The target is a winged helix-turn-helix domain-containing protein from Bacteroidota.

Target sequence: MREFIARVRVIFRRNEEKARYSSPQSAQIIIAGLEIDVDKRKVMLRGERIELSPREFELIVLLASNPCRSYSRKQLLSLVWGYDFEGYEHTVNTRINRLRGKIETDVSSPTFILTTWGIGYRFNEEL

Starting nanobody, numbered sequentially along the chain: QVQLVESGGGLVQPGGSLRLSCAASGSGFLRYREGWYRQAPGEQRESVASMGLSGSTNYADSVKGRFTISRDNAKNTVALQMNSLKPEDTAVYYCHALVIRGGDLPDYWGQGTQVTVSS

Computed backbone of the complex, before any changes:
């Protein structure tokens, strides 16, 4: 039995503003050299800034927040695009490929975003 | 938990405008996708507009060019500006939020606000 549970670290912290005013919170996801600052829409990979489109950013936040979960293409359309789009599942493949091109060292052997064959995509829970 | 409160519905003539607003309360969660659904009498609830955490937008084809979704992160509000309203826009409009909390993806709904477009 695997004791190992996915290690997604989402950290909320206060900004440097004075305590008597409400402060925005910052959510960060930190996994295996990938650092995602959600409020700043900033992604760092091994110390280098990665520029993602809005959909690519929303995709990686969703996947990295729930690494134990595989998402079907239909689920990703609904969650990321906000609609159940008939016949548009191929759009998901295209966006995953673009995202892999930006974060994977070797797109033919991905380590962050894995395919769950017959189902869809997931974030690697073993990082 | 997360609570959503809508405002701005009402009665308007065809061609008129309304602005709906939805205030979200609570902390310790990340609002992943927020938006508006509507349900007309005898119809299924349908998505109208939504916005992701990076500002990506989606609109139903029937409202494109007439409705605009916007967000004020400082006030935790999302708004729907509805212009050039038609009788077929008559429905109860619901605020919806999909959130990330501790690796879970719960969603929340407001109680709904009536929009009526009639001469």
């Amino acid at each position: 039995m695997r004791e190992f549970i996915a290690r997604v670290r989402v950290i909320f912290r206060r900004n440097e503003e004075k305590a008597r005013y409400s402060s925005p919170q910052s959510a960060q996801i930190i996994i295996a050299g990938l650092e995602i600052d959600v409020d700043k829409r900033k992604v760092m990979l091994r110390g280098e800034r990665i520029e993602l489109s809005p959909r690519e950013f929303e995709l990686i936040v969703l996947l990295a927040s729930n690494p134990c979960r595989s998402y079907s293409r239909k689920q990703l359309l609904s969650l990321v695009w906000g609609y159940d789009f008939e016949g548009y599942e191929h759009t998901v493949n295209t966006r995953i490929n673009r995202l892999r091109g930006k974060i994977e060292t070797d797109v033919s052997s991905p380590t962050f975003i894995l395919t769950t064959w017959g189902i869809g995509y997931r974030f690697n829970e073993e990082l | 938990q997360v609570q959503l409160v809508e405002s701005g519905g009402g009665l308007v003539q065809p061609g008129g405008s309304l602005r709906l607003s939805c205030a979200a309360s609570g902390s310790g969660f990340l609002r992943y996708r927020e938006g508006w659904y509507r349900q007309a009498p005898g119809e299924q609830r349908e998505s109208v507009a939504s916005m992701g955490l990076s500002g990506s937008t989606n609109y139903a084809d029937s409202v494109k060019g007439r409705f605009t979704i916007s967000r004020d992160n400082a006030k935790n509000t999302v708004a729907l500006q509805m212009n050039s309203l038609k009788p077929e826009d008559t429905a109860v409009y619901y605020c919806h939020a999909l959130v990330i909390r501790g690796g879970d993806l719960p969603d929340y709904w407001g109680q709904g606000t009536q929009v009526t477009v009639s001469s």

All structures and all gains, losses and ties in binding are computed, not measured.

## Variant 1: Arg33Trp

Predicted affinity for the Arg33Trp variant goes down. In CDR1, Arg33 forms a salt bridge with target Glu58 and a hydrogen bond to the backbone of target Val80. Tryptophan loses both, bonding instead to the target's Leu79 backbone and lying against Trp81 and Gly82. The binder shifts, suggesting that the rigid ring fits poorly here.

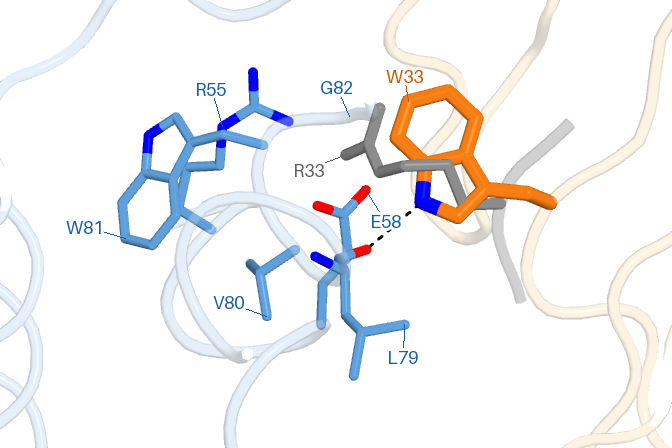
Arg33Trp, with the old side chain gray, the new one orange, and target residues including Glu58, Leu79 and Trp81 blue. Only one of the repeated predictions is pictured each time, with dashes for its possible hydrogen bonds; the discussion ignores those that don't recur across predictions.

## Variant 2: Leu30Ile and Gly103Tyr

The variant with Leu30Ile and Gly103Tyr is predicted to be affinity-enhancing. Ile30 in CDR1 keeps leucine's contact with target Val38 and also reaches target Ala27. In CDR3, where glycine only grazed the surface, Tyr103 rests against target Asn66 and bonds to it through the backbone. Either replacement could be responsible, and both enter the parent, the best design so far.

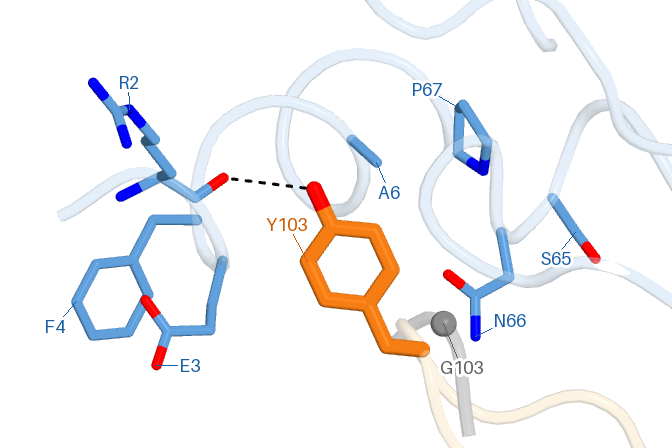
Gly103Tyr beside target Ser65, Asn66 and Pro67.

## Variant 3: Leu98Val and Leu105Pro

With Leu98Val and Leu105Pro included, the binder is expected to underperform the parent. These CDR3 positions keep their respective contacts with target Leu79 and Leu62, and Pro105 also reaches Leu79. Binder Asp104 gains a salt bridge to target Arg69, while binder Thr57 loses a hydrogen bond to target Arg55. The contacts do not clearly explain the decline.

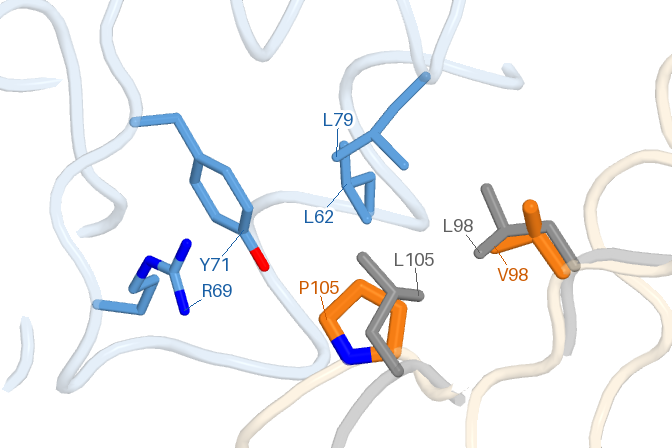
Leu98Val and Leu105Pro near target Leu62, Arg69 and Leu79.

## Variant 4: Gly52Ala and Leu53Val

For Gly52Ala with Leu53Val in CDR2, the computed effect on binding is favorable. Alanine's methyl group meets target Glu58, which glycine hardly touched. Val53 stays against target Phe57 and Glu58 but gives up target Val38 and its own backbone hydrogen bonds. Binder Arg33 loses its salt bridge, so that pairing appears dispensable. A snugger loop may explain the gain, and both replacements carry forward.

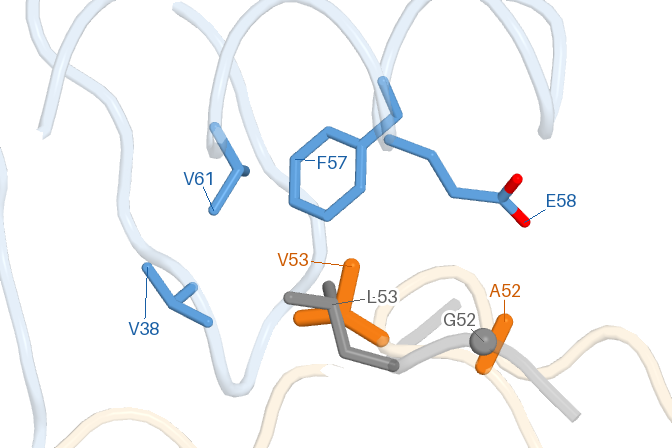
Gly52Ala and Leu53Val with target Val38, Phe57 and Glu58.

## Variant 5: Glu34Met and Tyr103Gly

The variant combining Glu34Met and Tyr103Gly is predicted to bind far less strongly, and no reliable bound structure emerges. In the parent, Tyr103 touches target Ile5 and Asn66, while Glu34 has no lasting target contact. The damage could come from removing the ring or from an indirect effect of methionine on the binder's shape.

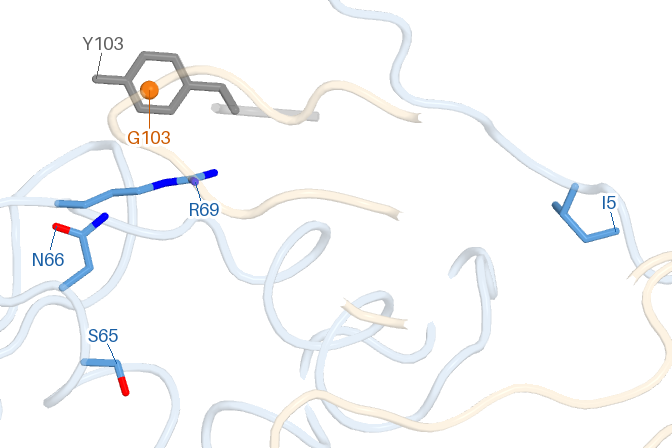
Tyr103Gly with target Ile5, Ser65 and Asn66.

## Variant 6: Arg33Asn and Ser54Arg

Predicted affinity with Arg33Asn and Ser54Arg drops sharply, and the binder cannot be placed with confidence. The parent's Arg33 bonds to the backbone of target Leu79, and its Ser54 sits against target Pro54 and Glu58. Asparagine may be too short for the first role, or arginine too large for the second.

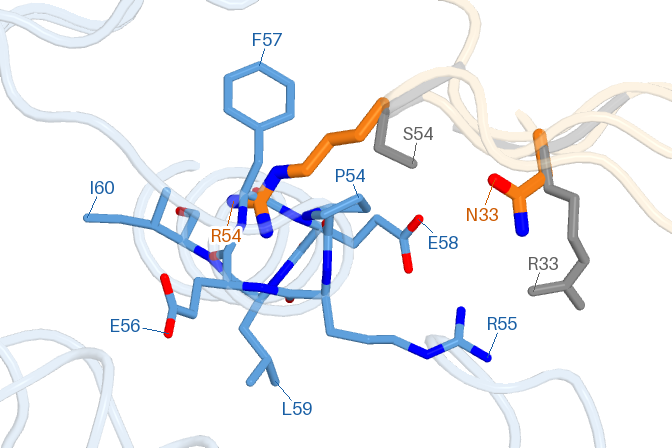
Arg33Asn and Ser54Arg laid onto the parent's pose, near target Pro54, Arg55 and Glu58.

## Variant 7: Ile100Met

Ile100Met is modelled as affinity-lowering. Isoleucine in CDR3 contacts target Leu62 and Ser65, and methionine extends this to target Val61. Elsewhere, binder Asn76 parts from target Pro24. The local contacts do not account for the loss, though ordering a more flexible side chain may carry a cost.

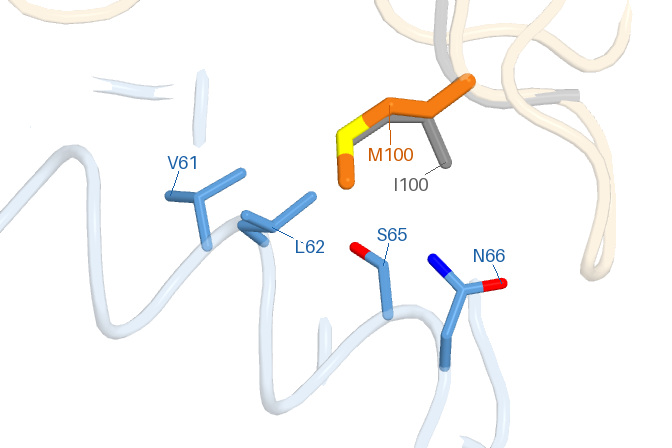
Ile100Met against target Val61, Leu62 and Ser65.

## Variant 8: Ser54Gly

With Ser54Gly, the binder is expected to outbind the parent. Serine's packing against target Pro54 and Glu58 disappears, and a backbone hydrogen bond to Glu58 replaces the side-chain one. The backbone bond to target Arg41 passes to binder Val53. Glycine probably lets the CDR2 turn present its backbone more comfortably to the target helix. This variant becomes the parent.

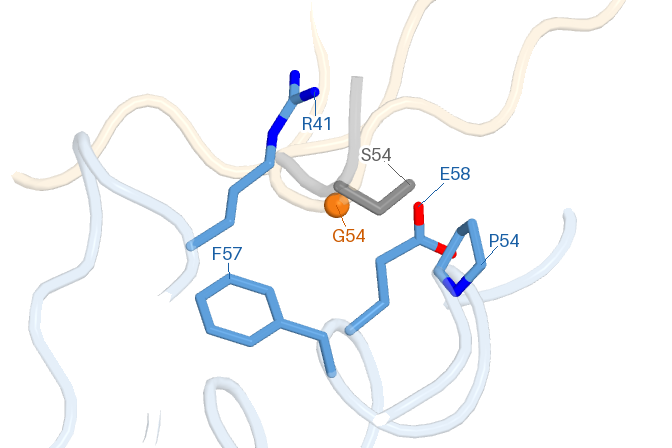
Ser54Gly among target Arg41, Pro54, Phe57 and Glu58.

## Variant 9: Val53Leu and Gly54Ser

The binding prediction for Val53Leu with Gly54Ser is strongly unfavorable. Leu53 reaches target Val38 but leaves target Glu58, and Ser54 recovers its earlier contacts. Their neighbors suffer: binder Gly55 loses its bond to target Glu58, and binder Ser56 loses hold of target Arg55. The larger pair seems to unseat the rest of the turn.

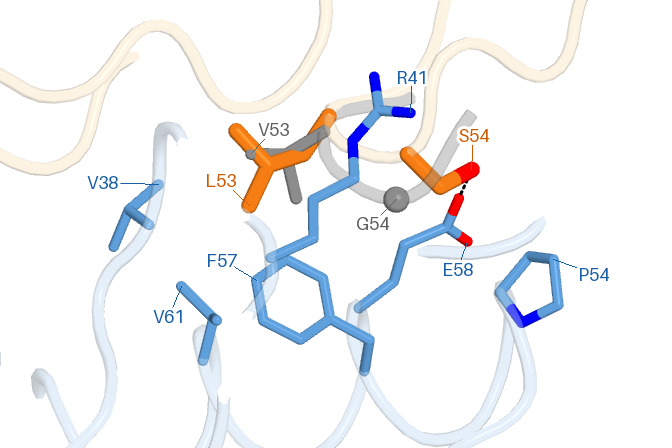
Val53Leu and Gly54Ser with target Val38, Pro54, Phe57 and Glu58.

## Variant 10: Ser56Thr and Ile100Leu

The variant with Ser56Thr and Ile100Leu is predicted to bind less strongly. Thr56 keeps serine's hydrogen bonds to target Arg55 and Glu58 and adds contact with target Pro54. Leu100 only skims target Ser65, where isoleucine was seated. That looser fit is a plausible cause, but the two replacements are not separated.

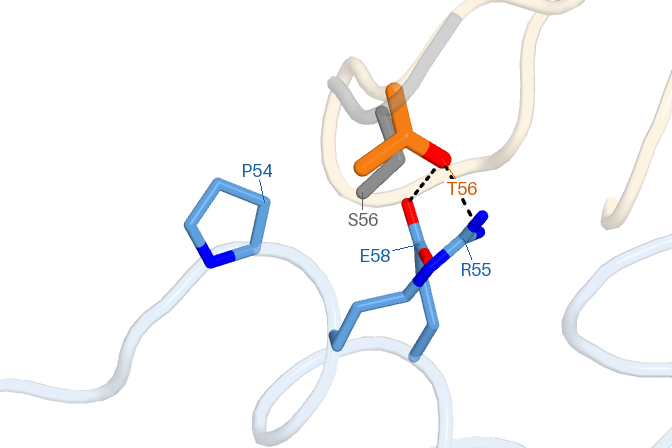
Ser56Thr beside target Pro54, Arg55 and Glu58.

## Variant 11: Gly28Ile and Gly54Met

Predicted affinity with Gly28Ile and Gly54Met falls steeply, leaving no trustworthy model of the complex. Both parent glycines make backbone hydrogen bonds, Gly28 to target Gln25 and Gly54 to target Glu58. A bulky side chain at either site could prevent such a close approach.

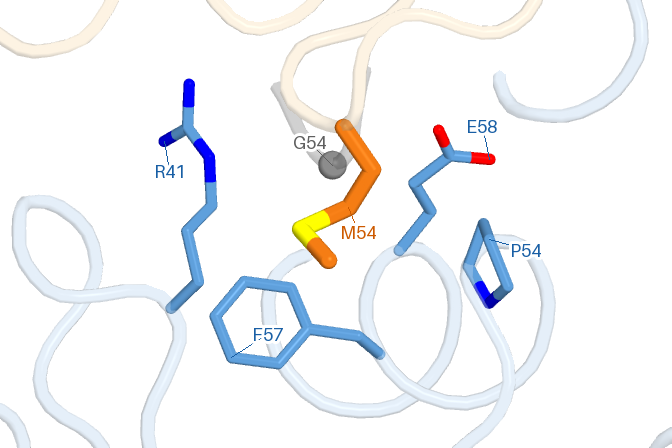
Gly54Met with target Arg41, Pro54 and Glu58.

## Variant 12: Arg33Tyr

Arg33Tyr is computed to be affinity-lowering. Tyrosine keeps the contact with target Gly82 but lacks arginine's bond to the target Val80 backbone. Binder Asn58 also loses its bond to the target Trp81 backbone. These losses apparently outweigh any relief from removing a positive charge near target Arg55.

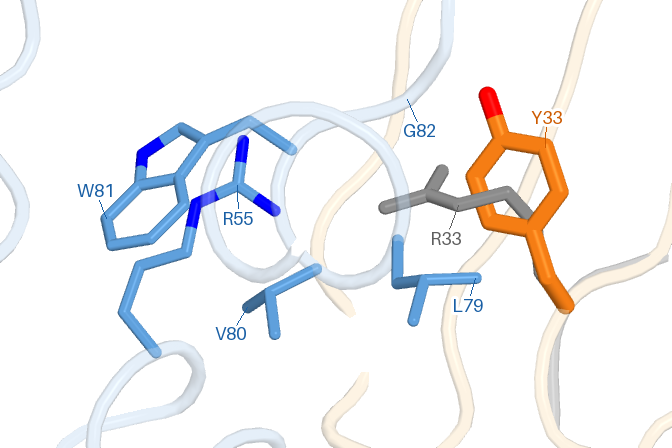
Arg33Tyr near target Arg55, Val80, Trp81 and Gly82.

## Variant 13: Arg33Asp

Carrying Arg33Asp, the binder is expected to fall far behind the parent. A negative charge might seem suited to nearby target Arg55, yet aspartate makes no stable target contact. The bonds to the target's Val80 and Trp81 backbone vanish and the binder moves. Reach and hydrogen-bond donation seem to matter more here than charge matching.

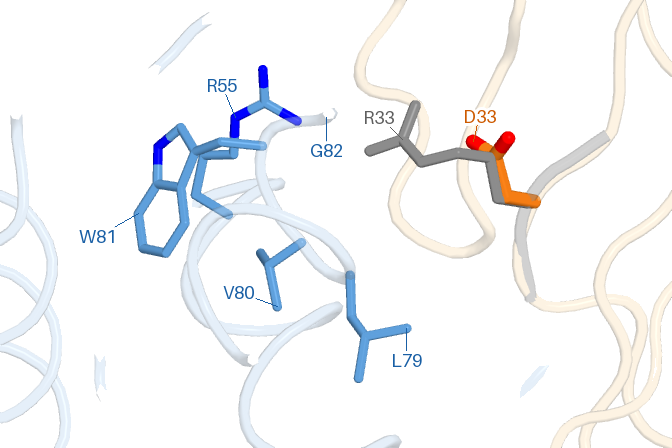
Arg33Asp near target Arg55, Val80 and Trp81.

## Variant 14: Gly102Leu

For Gly102Leu, the predicted effect on binding is unfavorable. Both residues merely brush target Ser65, and binder Tyr103 stops packing against target Asn66. Leucine may restrict the CDR3 loop while burying little of its own hydrophobic surface.

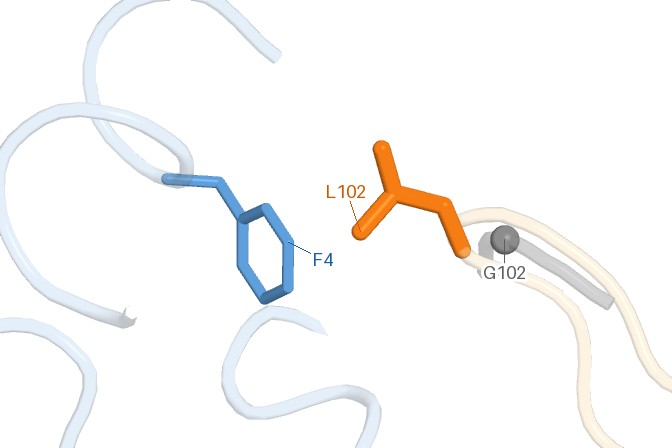
Gly102Leu with target Phe4.

## Variant 15: Gly54Ala and Leu105Gly

The variant with Gly54Ala and Leu105Gly is modelled as binding much less strongly. Ala54 adds packing against target Pro54, Phe57 and Glu58, but Gly105 abandons target Leu62 and Leu79. The binder shifts, its Ile30 leaving target Phe12 and its Val53 leaving target Phe57 and Val61. A lost hydrophobic anchor, crowding in CDR2, or both could be responsible.

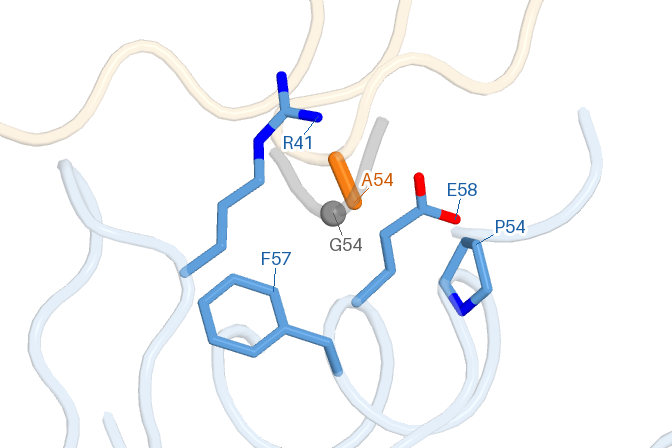
Gly54Ala among target Arg41, Pro54, Phe57 and Glu58.

## Variant 16: Ile30Leu and Gly54Ser

Predicted affinity with Ile30Leu and Gly54Ser goes down. Ile30 touches target Phe12, Ala27 and Val38, whereas leucine retains only Val38. As in variant 9, serine's return coincides with broken bonds from binder Gly55 to target Glu58 and from binder Ser56 to target Arg55. The repetition suggests that serine gains contacts at its neighbors' expense.

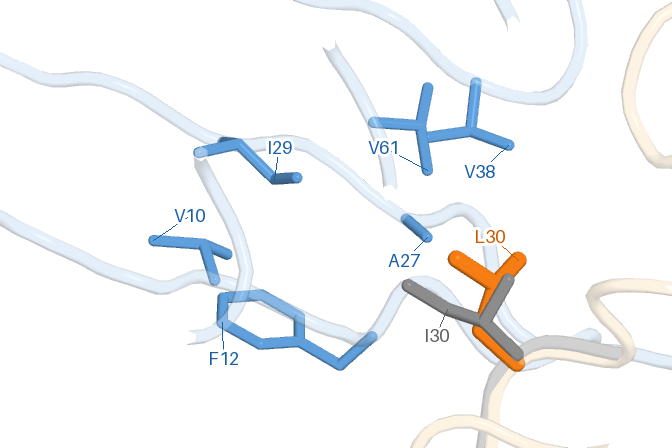
Ile30Leu beside target Phe12, Ala27 and Val38.

## Variant 17: Tyr103Gly

Tyr103Gly alone is predicted to be roughly affinity-preserving. Packing against target Asn66 is lost but the backbone hydrogen bond survives, so the ring appears to add little. This points toward Leu30Ile for the gain in variant 2 and Glu34Met for the loss in variant 5, although those had different parents. The parent keeps Tyr103.

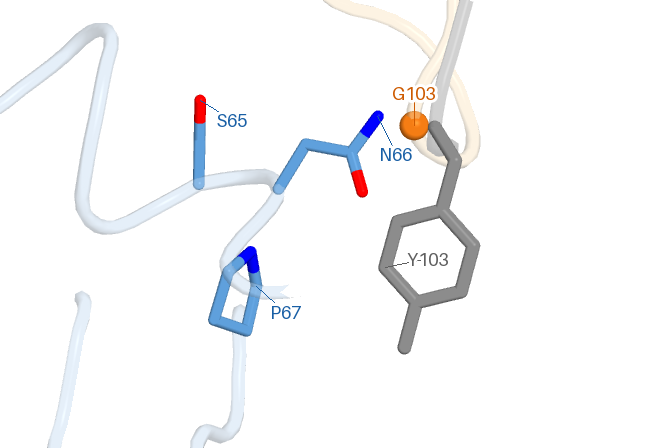
Tyr103Gly beside target Ser65, Asn66 and Pro67.

## Resulting design

The best design is variant 8, carrying Leu30Ile, Gly52Ala, Leu53Val, Ser54Gly and Gly103Tyr. It is predicted to bind far better than the starting nanobody, and its interface is modelled with confidence.

Final sequence: QVQLVESGGGLVQPGGSLRLSCAASGSGFIRYREGWYRQAPGEQRESVASMAVGGSTNYADSVKGRFTISRDNAKNTVALQMNSLKPEDTAVYYCHALVIRGYDLPDYWGQGTQVTVSS

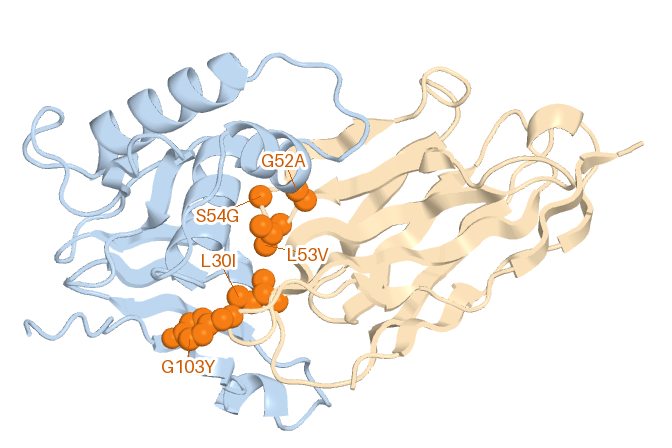
The final complex, with the target pale blue, the binder pale orange and side chains that differ from the start as orange spheres.

## What the target asks of a binder

The predictions favor a compact CDR2 against the target helix bearing Arg55, Phe57 and Glu58. Binder Ala52 and Val53 supply small hydrophobic groups, while binder Gly54, Gly55 and Ser56 hydrogen-bond to target Glu58. Every variant replacing Gly54 fares worse, although only serine is compared with it in isolation.

In CDR1, they favor β-branched Ile30 on target Phe12, Ala27 and Val38, and a long, flexible hydrogen-bond donor at binder position 33, where arginine beats tryptophan, tyrosine and aspartate. Binder Tyr32 lies on target Glu58, Val61 and Leu62 but is never varied. In CDR3, the preferred design keeps Ile100 against target Ser65 and hydrophobic Leu105 on target Leu62 and Leu79, while binder position 103 accepts tyrosine or glycine.

The predictions argue against adding bulk at the binder's loop glycines 54 and 102, and less directly against replacing its Gly28, Glu34 or Leu105. Extra contacts at one residue are a poor guide when its neighbors lose theirs.